Biochemist: What surface does the binder cover on our target, a putative pre-16S rRNA nuclease from unclassified Candidatus Margulisiibacteriota?

The target reads: MNRLLGIDYGEKRIGVALSDPLQIIASPFKVVANDNKAISEIKEIIKEYDVSEIVVGRPINLKGAETASTIKAREFKEKLEQEISLPIAFWDERLSTKSANNALLEGNVSRGKRKQLVDKIAAVFILQSYMDCRKRK

The starting 90-residue minibinder reads: DLREKYEIAEELLKKIEEKYPDFPAVIRLARSRLRDFKYYVEYLEENGEDDYYRQRAEAALESLYAFFEMFAEDFDFDEELEEILERFKQ

Predicted starting complex, target first:
């Protein structure tokens, strides 16, 4: 059975989610520092957890226009493609993230704790949305 | 035993919600996994072994482990929560 790996790309931190082996439920996994070791760390996760596909969030605004964040996420996806032979989807975050982002902003906790939690949960919503949409086809 | 796992998970999530009320949406997401887990466990109890429902119960349980590990890491659990988490993991 093969897991899916979800990515919420950020310039400083990368949120990572994993699915179960049956690809039903996305769950929070970790935050990876966005430095020169990020891709090797992702490759280690892929090997350890038998990942068969990667989903990178496409951070497009509500009107469907690309932003600077979209360009950086696409560049990261392209770097992953150079080193990883698995399928890598670029998934529209509008389909899943608005309700979650509002919910995460409702909390009032330390900036550090909120940032890590936000990154992991954003990755969960990206991955869950992708899996839910595939099943509807 | 899946029923025992459910009861410990419910206890743990309730206490997390009481001690860390500032994250209602993340807690609601974890509660959705708990609700799914309950549904699948109850189906198995009422109808006997079923591969479809067993696999989904296990997926929901794995997701609950992931949420609780995230909460433990990000919230700095006290001794009470750590003890319940250790029971859940056994």
């Amino acid at each position: 059975m093969n897991r899916l790996l979800g990515i919420d790309y950020g310039e400083k931190r990368i949120g990572v989610a994993l699915s179960d082996p049956l690809q039903i439920i996305a769950s929070p996994f970790k935050v990876v520092a966005n430095d020169n070791k990020a891709i090797s760390e992702i490759k280690e996760i892929i090997k350890e957890y038998d990942v068969s596909e990667i989903v990178v969030g496409r951070p497009i605004n509500l009107k469907g226009a690309e932003t600077a964040s979209t360009i950086k996420a696409r560049e990261f996806k392209e770097k992953l493609e150079q080193e990883i032979s698995l399928p890598i989807a670029f998934w529209d975050e509008r389909l899943s993230t608005k309700s979650a982002n509002n919910a995460l902003l409702e909390g009032n906790v330390s900036r550090g704790k909120r940032k890590q939690l936000v990154d992991k949960i954003a990755a969960v919503f990206i991955l869950q949305s992708y899996m839910d949409c595939r099943k509807r086809k | 035993d899946l029923r025992e796992k459910y009861e410990i998970a419910e206890e743990l999530l309730k206490k997390i919600e009481e001690k860390y009320p500032d994250f209602p949406a993340v807690i609601r997401l974890a509660r959705s996994r708990l609700r799914d887990f309950k549904y699948y466990v109850e189906y198995l109890e009422e109808n006997g072994e079923d591969d479809y429902y067993r696999q989904r119960a296990e997926a929901a349980l794995e997701s609950l482990y992931a949420f609780f590990e995230m909460f433990a890491e990000d919230f700095d659990f006290d001794e009470e929560l750590e003890e319940i988490l250790e029971r859940f993991k056994q």

Structural biologist: It covers a largely hydrophobic patch, from target Leu22 through Pro28 and across helical Leu117, Ile121 and Phe125, bordered by Arg3, Lys113 and Lys120. All structures and binding outcomes here are computed predictions, not measurements.

Biochemist: True or false: the binder does worse with glutamate in place of Asp22, glutamine in place of Phe23 and arginine in place of Gln55.

Structural biologist: True, predicted binding is far weaker. Arg55 still meets target Leu22, but Gln23 loses the ring's contacts with target Val109 and Leu117, which probably prefer a nonpolar partner.

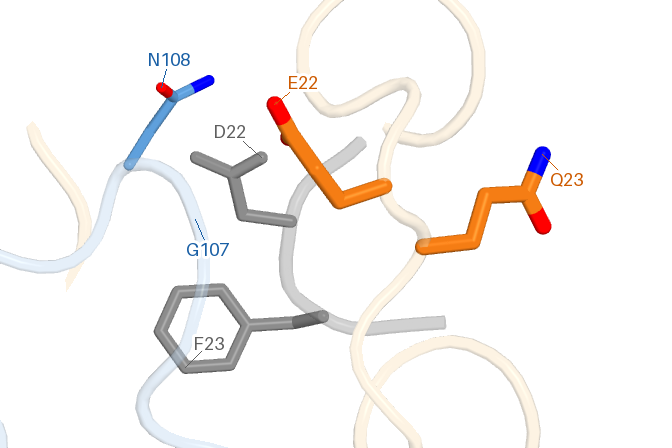
Glutamate in place of Asp22 and glutamine in place of Phe23 near target Gly107 and Asn108, with old side chains gray, new ones orange and the target blue. Only one of the repeated predictions is pictured each time, with dashes for its possible hydrogen bonds; the text follows the consensus of the predictions, so the two can differ.

Biochemist: Do lysine in place of Ala60, tyrosine in place of Glu73 and tryptophan in place of Asp76 disrupt association?

Structural biologist: Yes, severely, with no reliable complex predicted. Removing the acids that pair with target Lys120 and Lys113 may contribute.

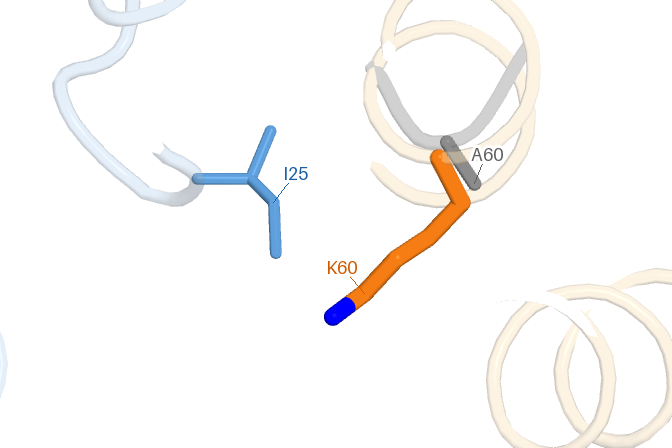
Lysine in place of Ala60, near target Ile25.

Biochemist: Could phenylalanine in place of Leu29 and glutamate in place of both Asp74 and Asp76 boost binding?

Structural biologist: No, predicted binding drops sharply. Phe29 and Glu74 reach more target residues, but Glu76 loses the salt bridge to target Lys113, and binder Phe75 leaves target Leu117. Keeping the charge may not preserve the fit.

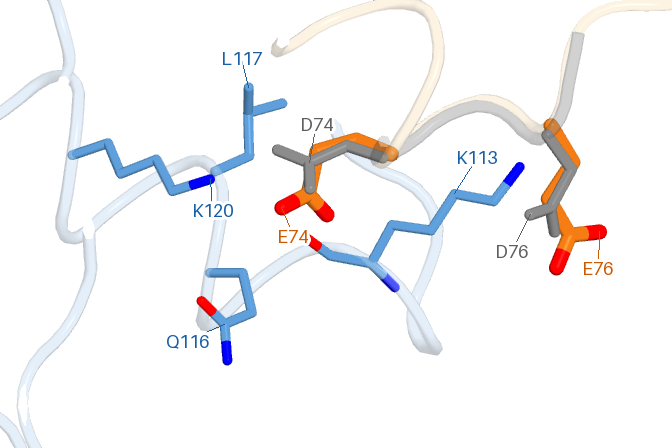
Glutamate in place of Asp74 and Asp76, near target Lys113 and Lys120.

Biochemist: Is it true that serine in place of Asp22, glutamine in place of Phe23 and phenylalanine in place of Val26 weaken binding?

Structural biologist: Yes, greatly, in the prediction. Phe26 keeps target Leu117 and Ile121, but both replaced loop residues lose their contacts, the likelier cause.

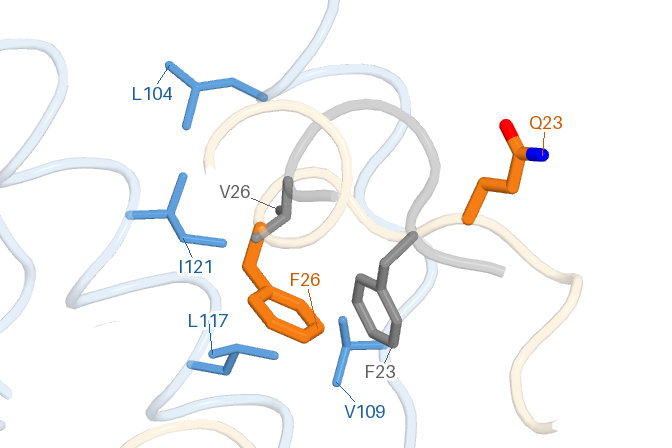
Phenylalanine in place of Val26 and glutamine in place of Phe23, near target Val109, Leu117 and Ile121.

Biochemist: Is association disrupted by methionine in place of Arg56, aspartate in place of Glu62 and proline in place of Glu73?

Structural biologist: Yes, badly; the modelled mutant finds no convincing position. Proline cannot form the salt bridge to target Lys120 and may distort the binder's third helix.

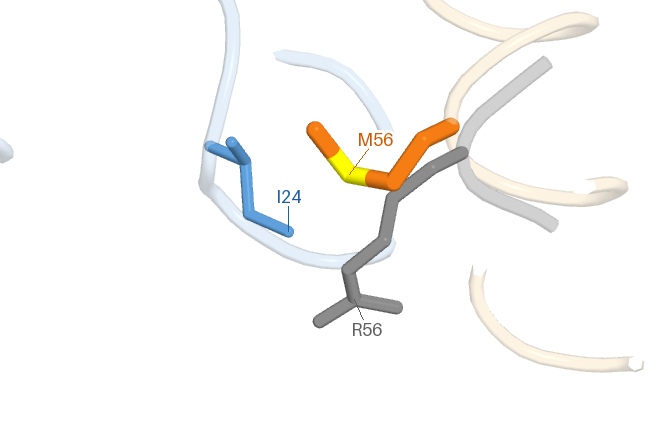
Methionine in place of Arg56, near target Ile24.

Biochemist: Might glycine in place of Asp22, methionine in place of Leu29 and glutamine in place of Ala66 strengthen binding?

Structural biologist: No, expected binding is much weaker. Met29 adds hydrophobic contacts, but position 66 shifts from target Pro28 to Ser27, and binder Arg33 loses its hydrogen bond to target Gln128. Glutamine may be too bulky there.

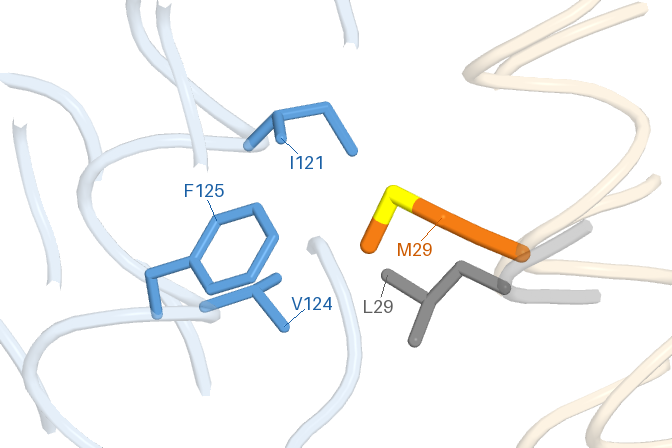
Methionine in place of Leu29, near target Ile121, Val124 and Phe125.

Biochemist: True or false: binding suffers with phenylalanine in place of Ala25, serine in place of Phe67 and tyrosine in place of Met70.

Structural biologist: True, heavily, and the predicted placement is uncertain. Phe67 and Met70 originally share target Pro28, so a small polar group and a rigid ring could spoil that nonpolar fit.

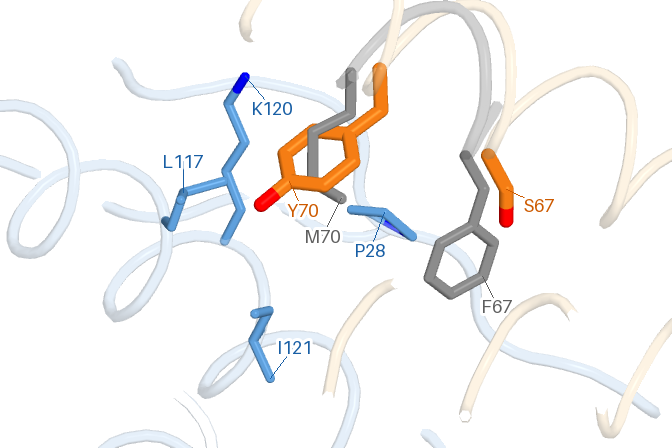
Tyrosine in place of Met70 and serine in place of Phe67, near target Pro28 and Ile121.

Biochemist: Do glutamine in place of Arg33, valine in place of Phe67 and isoleucine in place of Met70 disturb association?

Structural biologist: Yes, profoundly; no dependable arrangement is predicted. Arg33's hydrogen bonds to target Gln128 and the Ala26 backbone are at risk, and the branched replacements may fit poorly around target Pro28.

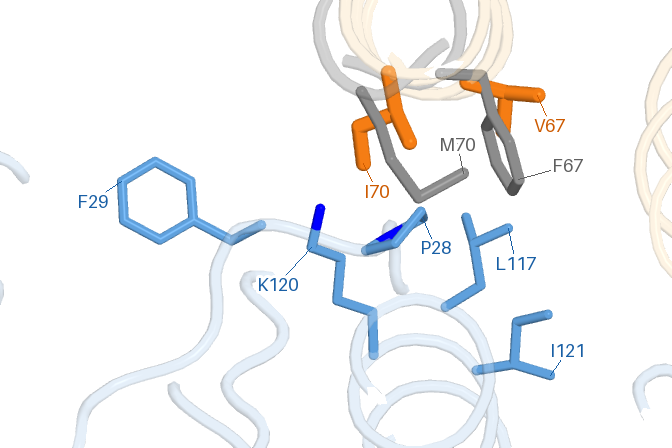
Isoleucine in place of Met70 and valine in place of Phe67, near target Pro28 and Ile121.

Biochemist: Could valine in place of Arg33, arginine in place of Ala59 and isoleucine in place of Asp76 raise affinity?

Structural biologist: No, predicted affinity plunges, leaving the geometry unresolved. Valine and isoleucine cannot reproduce the old polar contacts, and arginine may crowd target Asp20 despite their complementary charges.

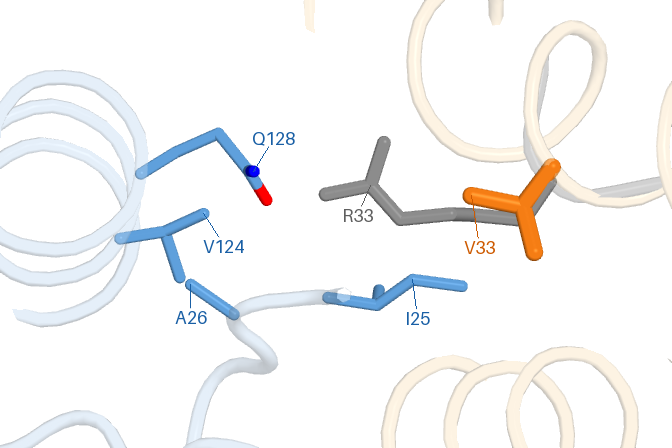
Valine in place of Arg33, overlaid on the template complex near target Ala26 and Gln128.

Biochemist: True or false: binding declines with tyrosine in place of Phe23, valine in place of Ala25 and arginine in place of Gln55.

Structural biologist: False; predicted binding improves, and this mutant becomes the template for further replacements. Tyr23 keeps target Val109 but not Leu117, Arg55 keeps target Leu22, and Val25 newly reaches target Phe125. Binder Leu29 also gains target Ile121. Extra hydrophobic packing may help, though no replacement is tested alone.

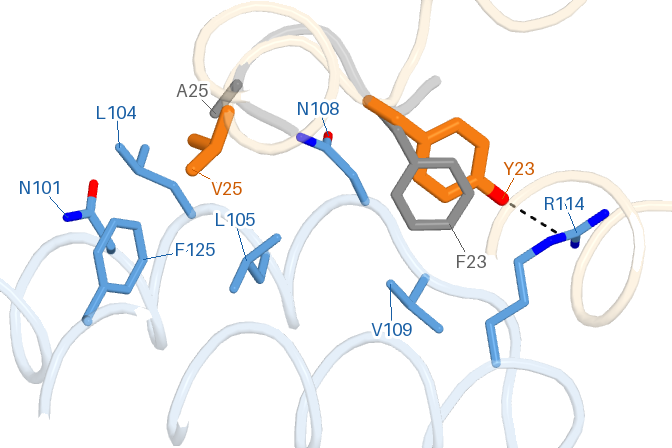
Tyrosine in place of Phe23 and valine in place of Ala25, near target Val109 and Phe125.

Biochemist: Do serine in place of Glu10, glutamate in place of Asp22 and glycine in place of Asp76 disrupt association?

Structural biologist: No, predicted association is about level, so the template stays. Positions 10 and 76 have no lasting target contact before or after, and position 22 only grazes target Asn108.

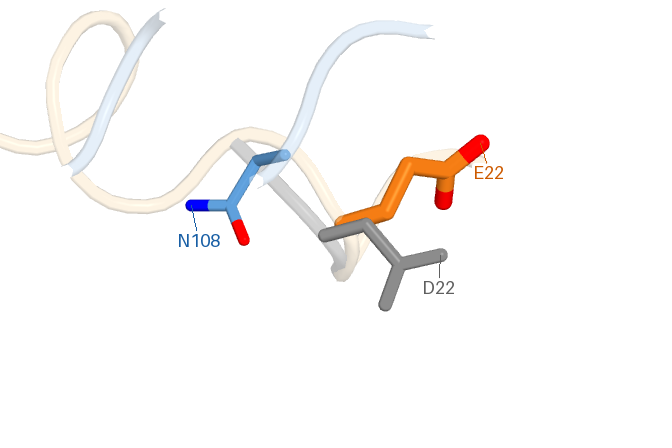
Glutamate in place of Asp22, near target Asn108.

Biochemist: Could valine in place of Ala60, lysine in place of Ala66 and histidine in place of Phe75 tighten binding?

Structural biologist: No, the prediction is far worse, without a trustworthy complex. Larger residues may crowd target Ile25 and Pro28, while histidine offers target Leu117 a more polar partner.

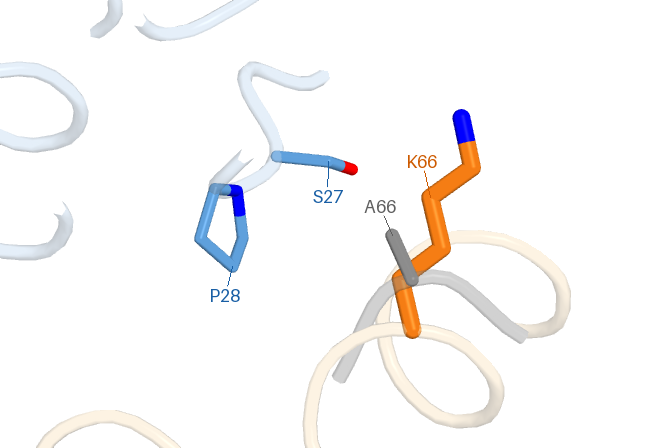
Lysine in place of Ala66, near target Ser27 and Pro28.

Biochemist: Is it true that alanine in place of Asp22, leucine in place of Ala59 and asparagine in place of Glu62 reduce binding?

Structural biologist: Yes, computed binding falls steeply. Leu59 adds contact with target Leu22, but neutral Asn62 loses the salt bridge to target Arg3, plausibly the greater effect.

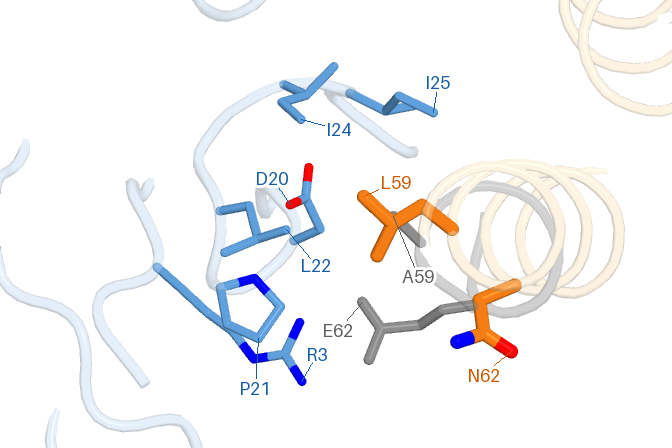
Leucine in place of Ala59 and asparagine in place of Glu62, near target Arg3, Asp20 and Leu22.

Biochemist: Is association impaired by phenylalanine in place of Tyr23, valine in place of Arg33 and lysine in place of Arg55?

Structural biologist: Yes, it is predicted to weaken. Phe23 regains target Leu117, but Lys55 only brushes target Leu22. Val33 keeps target Ile25 while losing both hydrogen bonds, suggesting that packing cannot replace them.

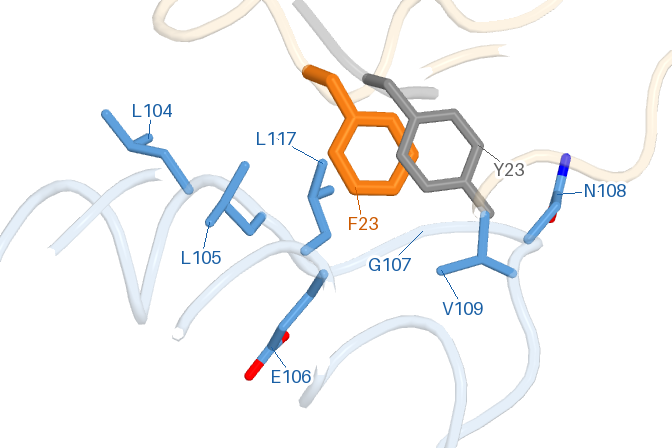
Phenylalanine in place of Tyr23, near target Val109 and Leu117.

Biochemist: Might lysine in place of both Arg33 and Glu73, with methionine in place of Glu62, boost affinity?

Structural biologist: No, expected affinity is much lower, with no settled binding mode. The acids facing target Arg3 and Lys120 are gone, and binder Lys73 may repel the latter.

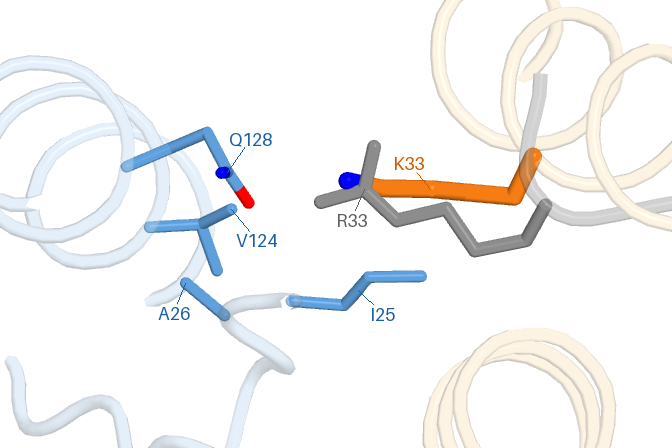
Lysine in place of Arg33, near target Ala26 and Gln128.

Biochemist: True or false: with alanine in place of Val26, leucine in place of Phe75 and glycine in place of Asp76, binding falls below the template's.

Structural biologist: False; predicted binding is better, making this the new template. Binder Ala26 gives up target Leu117 but keeps Ile121, and Leu75 retains target Leu117. Binder Asp74 now meets target Gln116 and Leu117, hydrogen bonding to the latter's backbone. Together, the smaller residues may allow a closer fit.

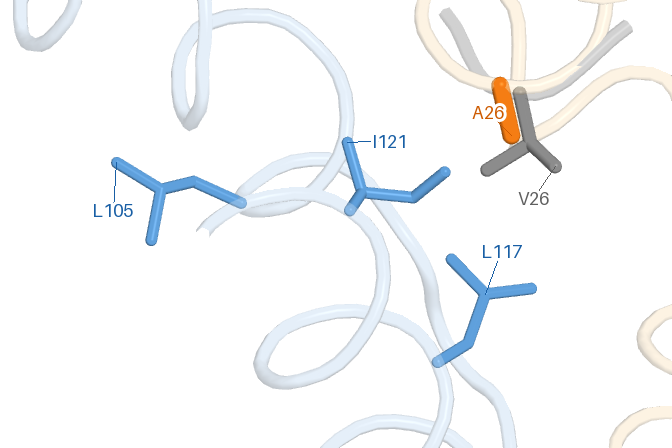
Alanine in place of Val26, near target Leu117 and Ile121.

Biochemist: Do valine in place of Tyr23, phenylalanine in place of Ala59 and tryptophan in place of Met70 disrupt association?

Structural biologist: Yes, drastically; no credible complex is predicted. Flexible Met70 nestles among target Pro28, Leu117, Lys120 and Ile121, where tryptophan may not fit.

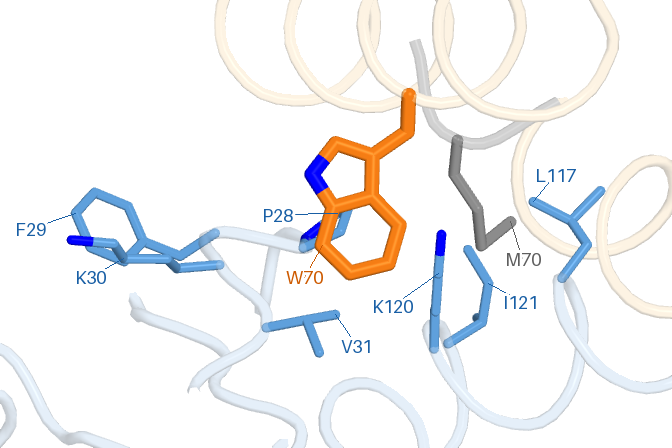
Tryptophan in place of Met70, near target Pro28, Leu117, Lys120 and Ile121.

Biochemist: Could glutamate in place of Ala26, isoleucine in place of Arg33 and serine in place of Asp74 improve the binder's hold?

Structural biologist: No, modelled binding is far poorer, and the placement doubtful. Glutamate would put charge against target Ile121, while Arg33's hydrogen bonds and Asp74's salt bridge to target Lys120 are forfeited.

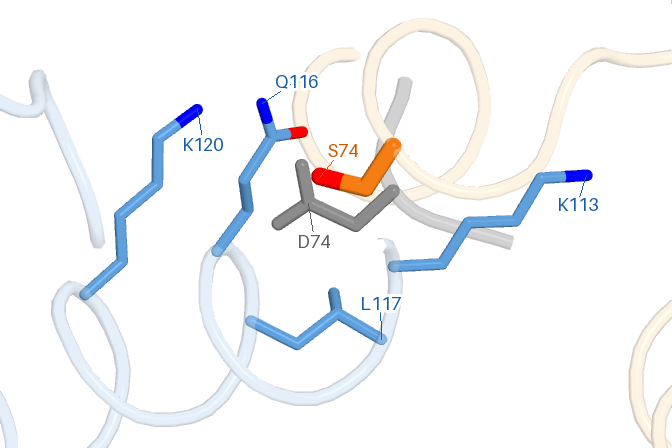
Serine in place of Asp74, near target Gln116, Leu117 and Lys120.

Biochemist: Which design is best overall?

Structural biologist: The current template, predicted to bind far better than the start: DLREKYEIAEELLKKIEEKYPDYPVAIRLARSRLRDFKYYVEYLEENGEDDYYRRRAEAALESLYAFFEMFAEDLGFDEELEEILERFKQ

It carries Tyr23, Val25, Ala26, Arg55, Leu75 and Gly76.

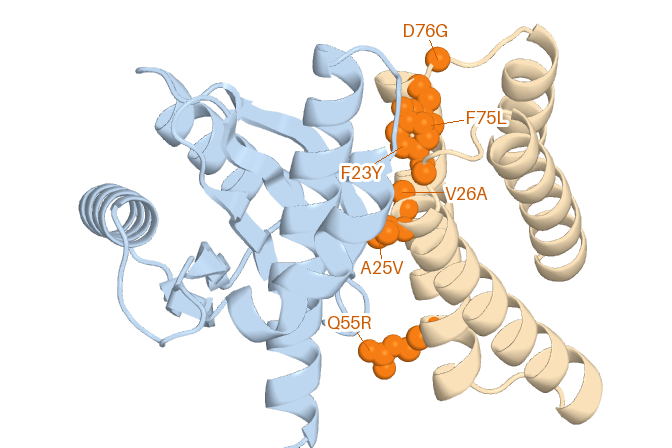
The final complex, with the target pale blue, the binder pale orange and side chains that differ from the start as orange spheres.

Biochemist: So what does this target want from a binder?

Structural biologist: Replacements come in groups, so individual preferences are inferences. The predictions favor a close hydrophobic fit: an aromatic ring at binder position 23, modest nonpolar side chains at 25, 26 and 29 over target Ile121 and Phe125, and leucine at 75 against target Leu117. Binder Ala66, Phe67 and Met70 gather around target Pro28.

They also favor specific polar anchors: binder Arg33 bonding to target Ala26 and Gln128, binder Glu62 facing target Arg3, and acids at 73 and 74 facing target Lys120. The acid at 76 appears dispensable. They disfavor removing those anchors, putting polar groups against the hydrophobic patch, and adding bulk at binder positions 59, 60, 66 or 70.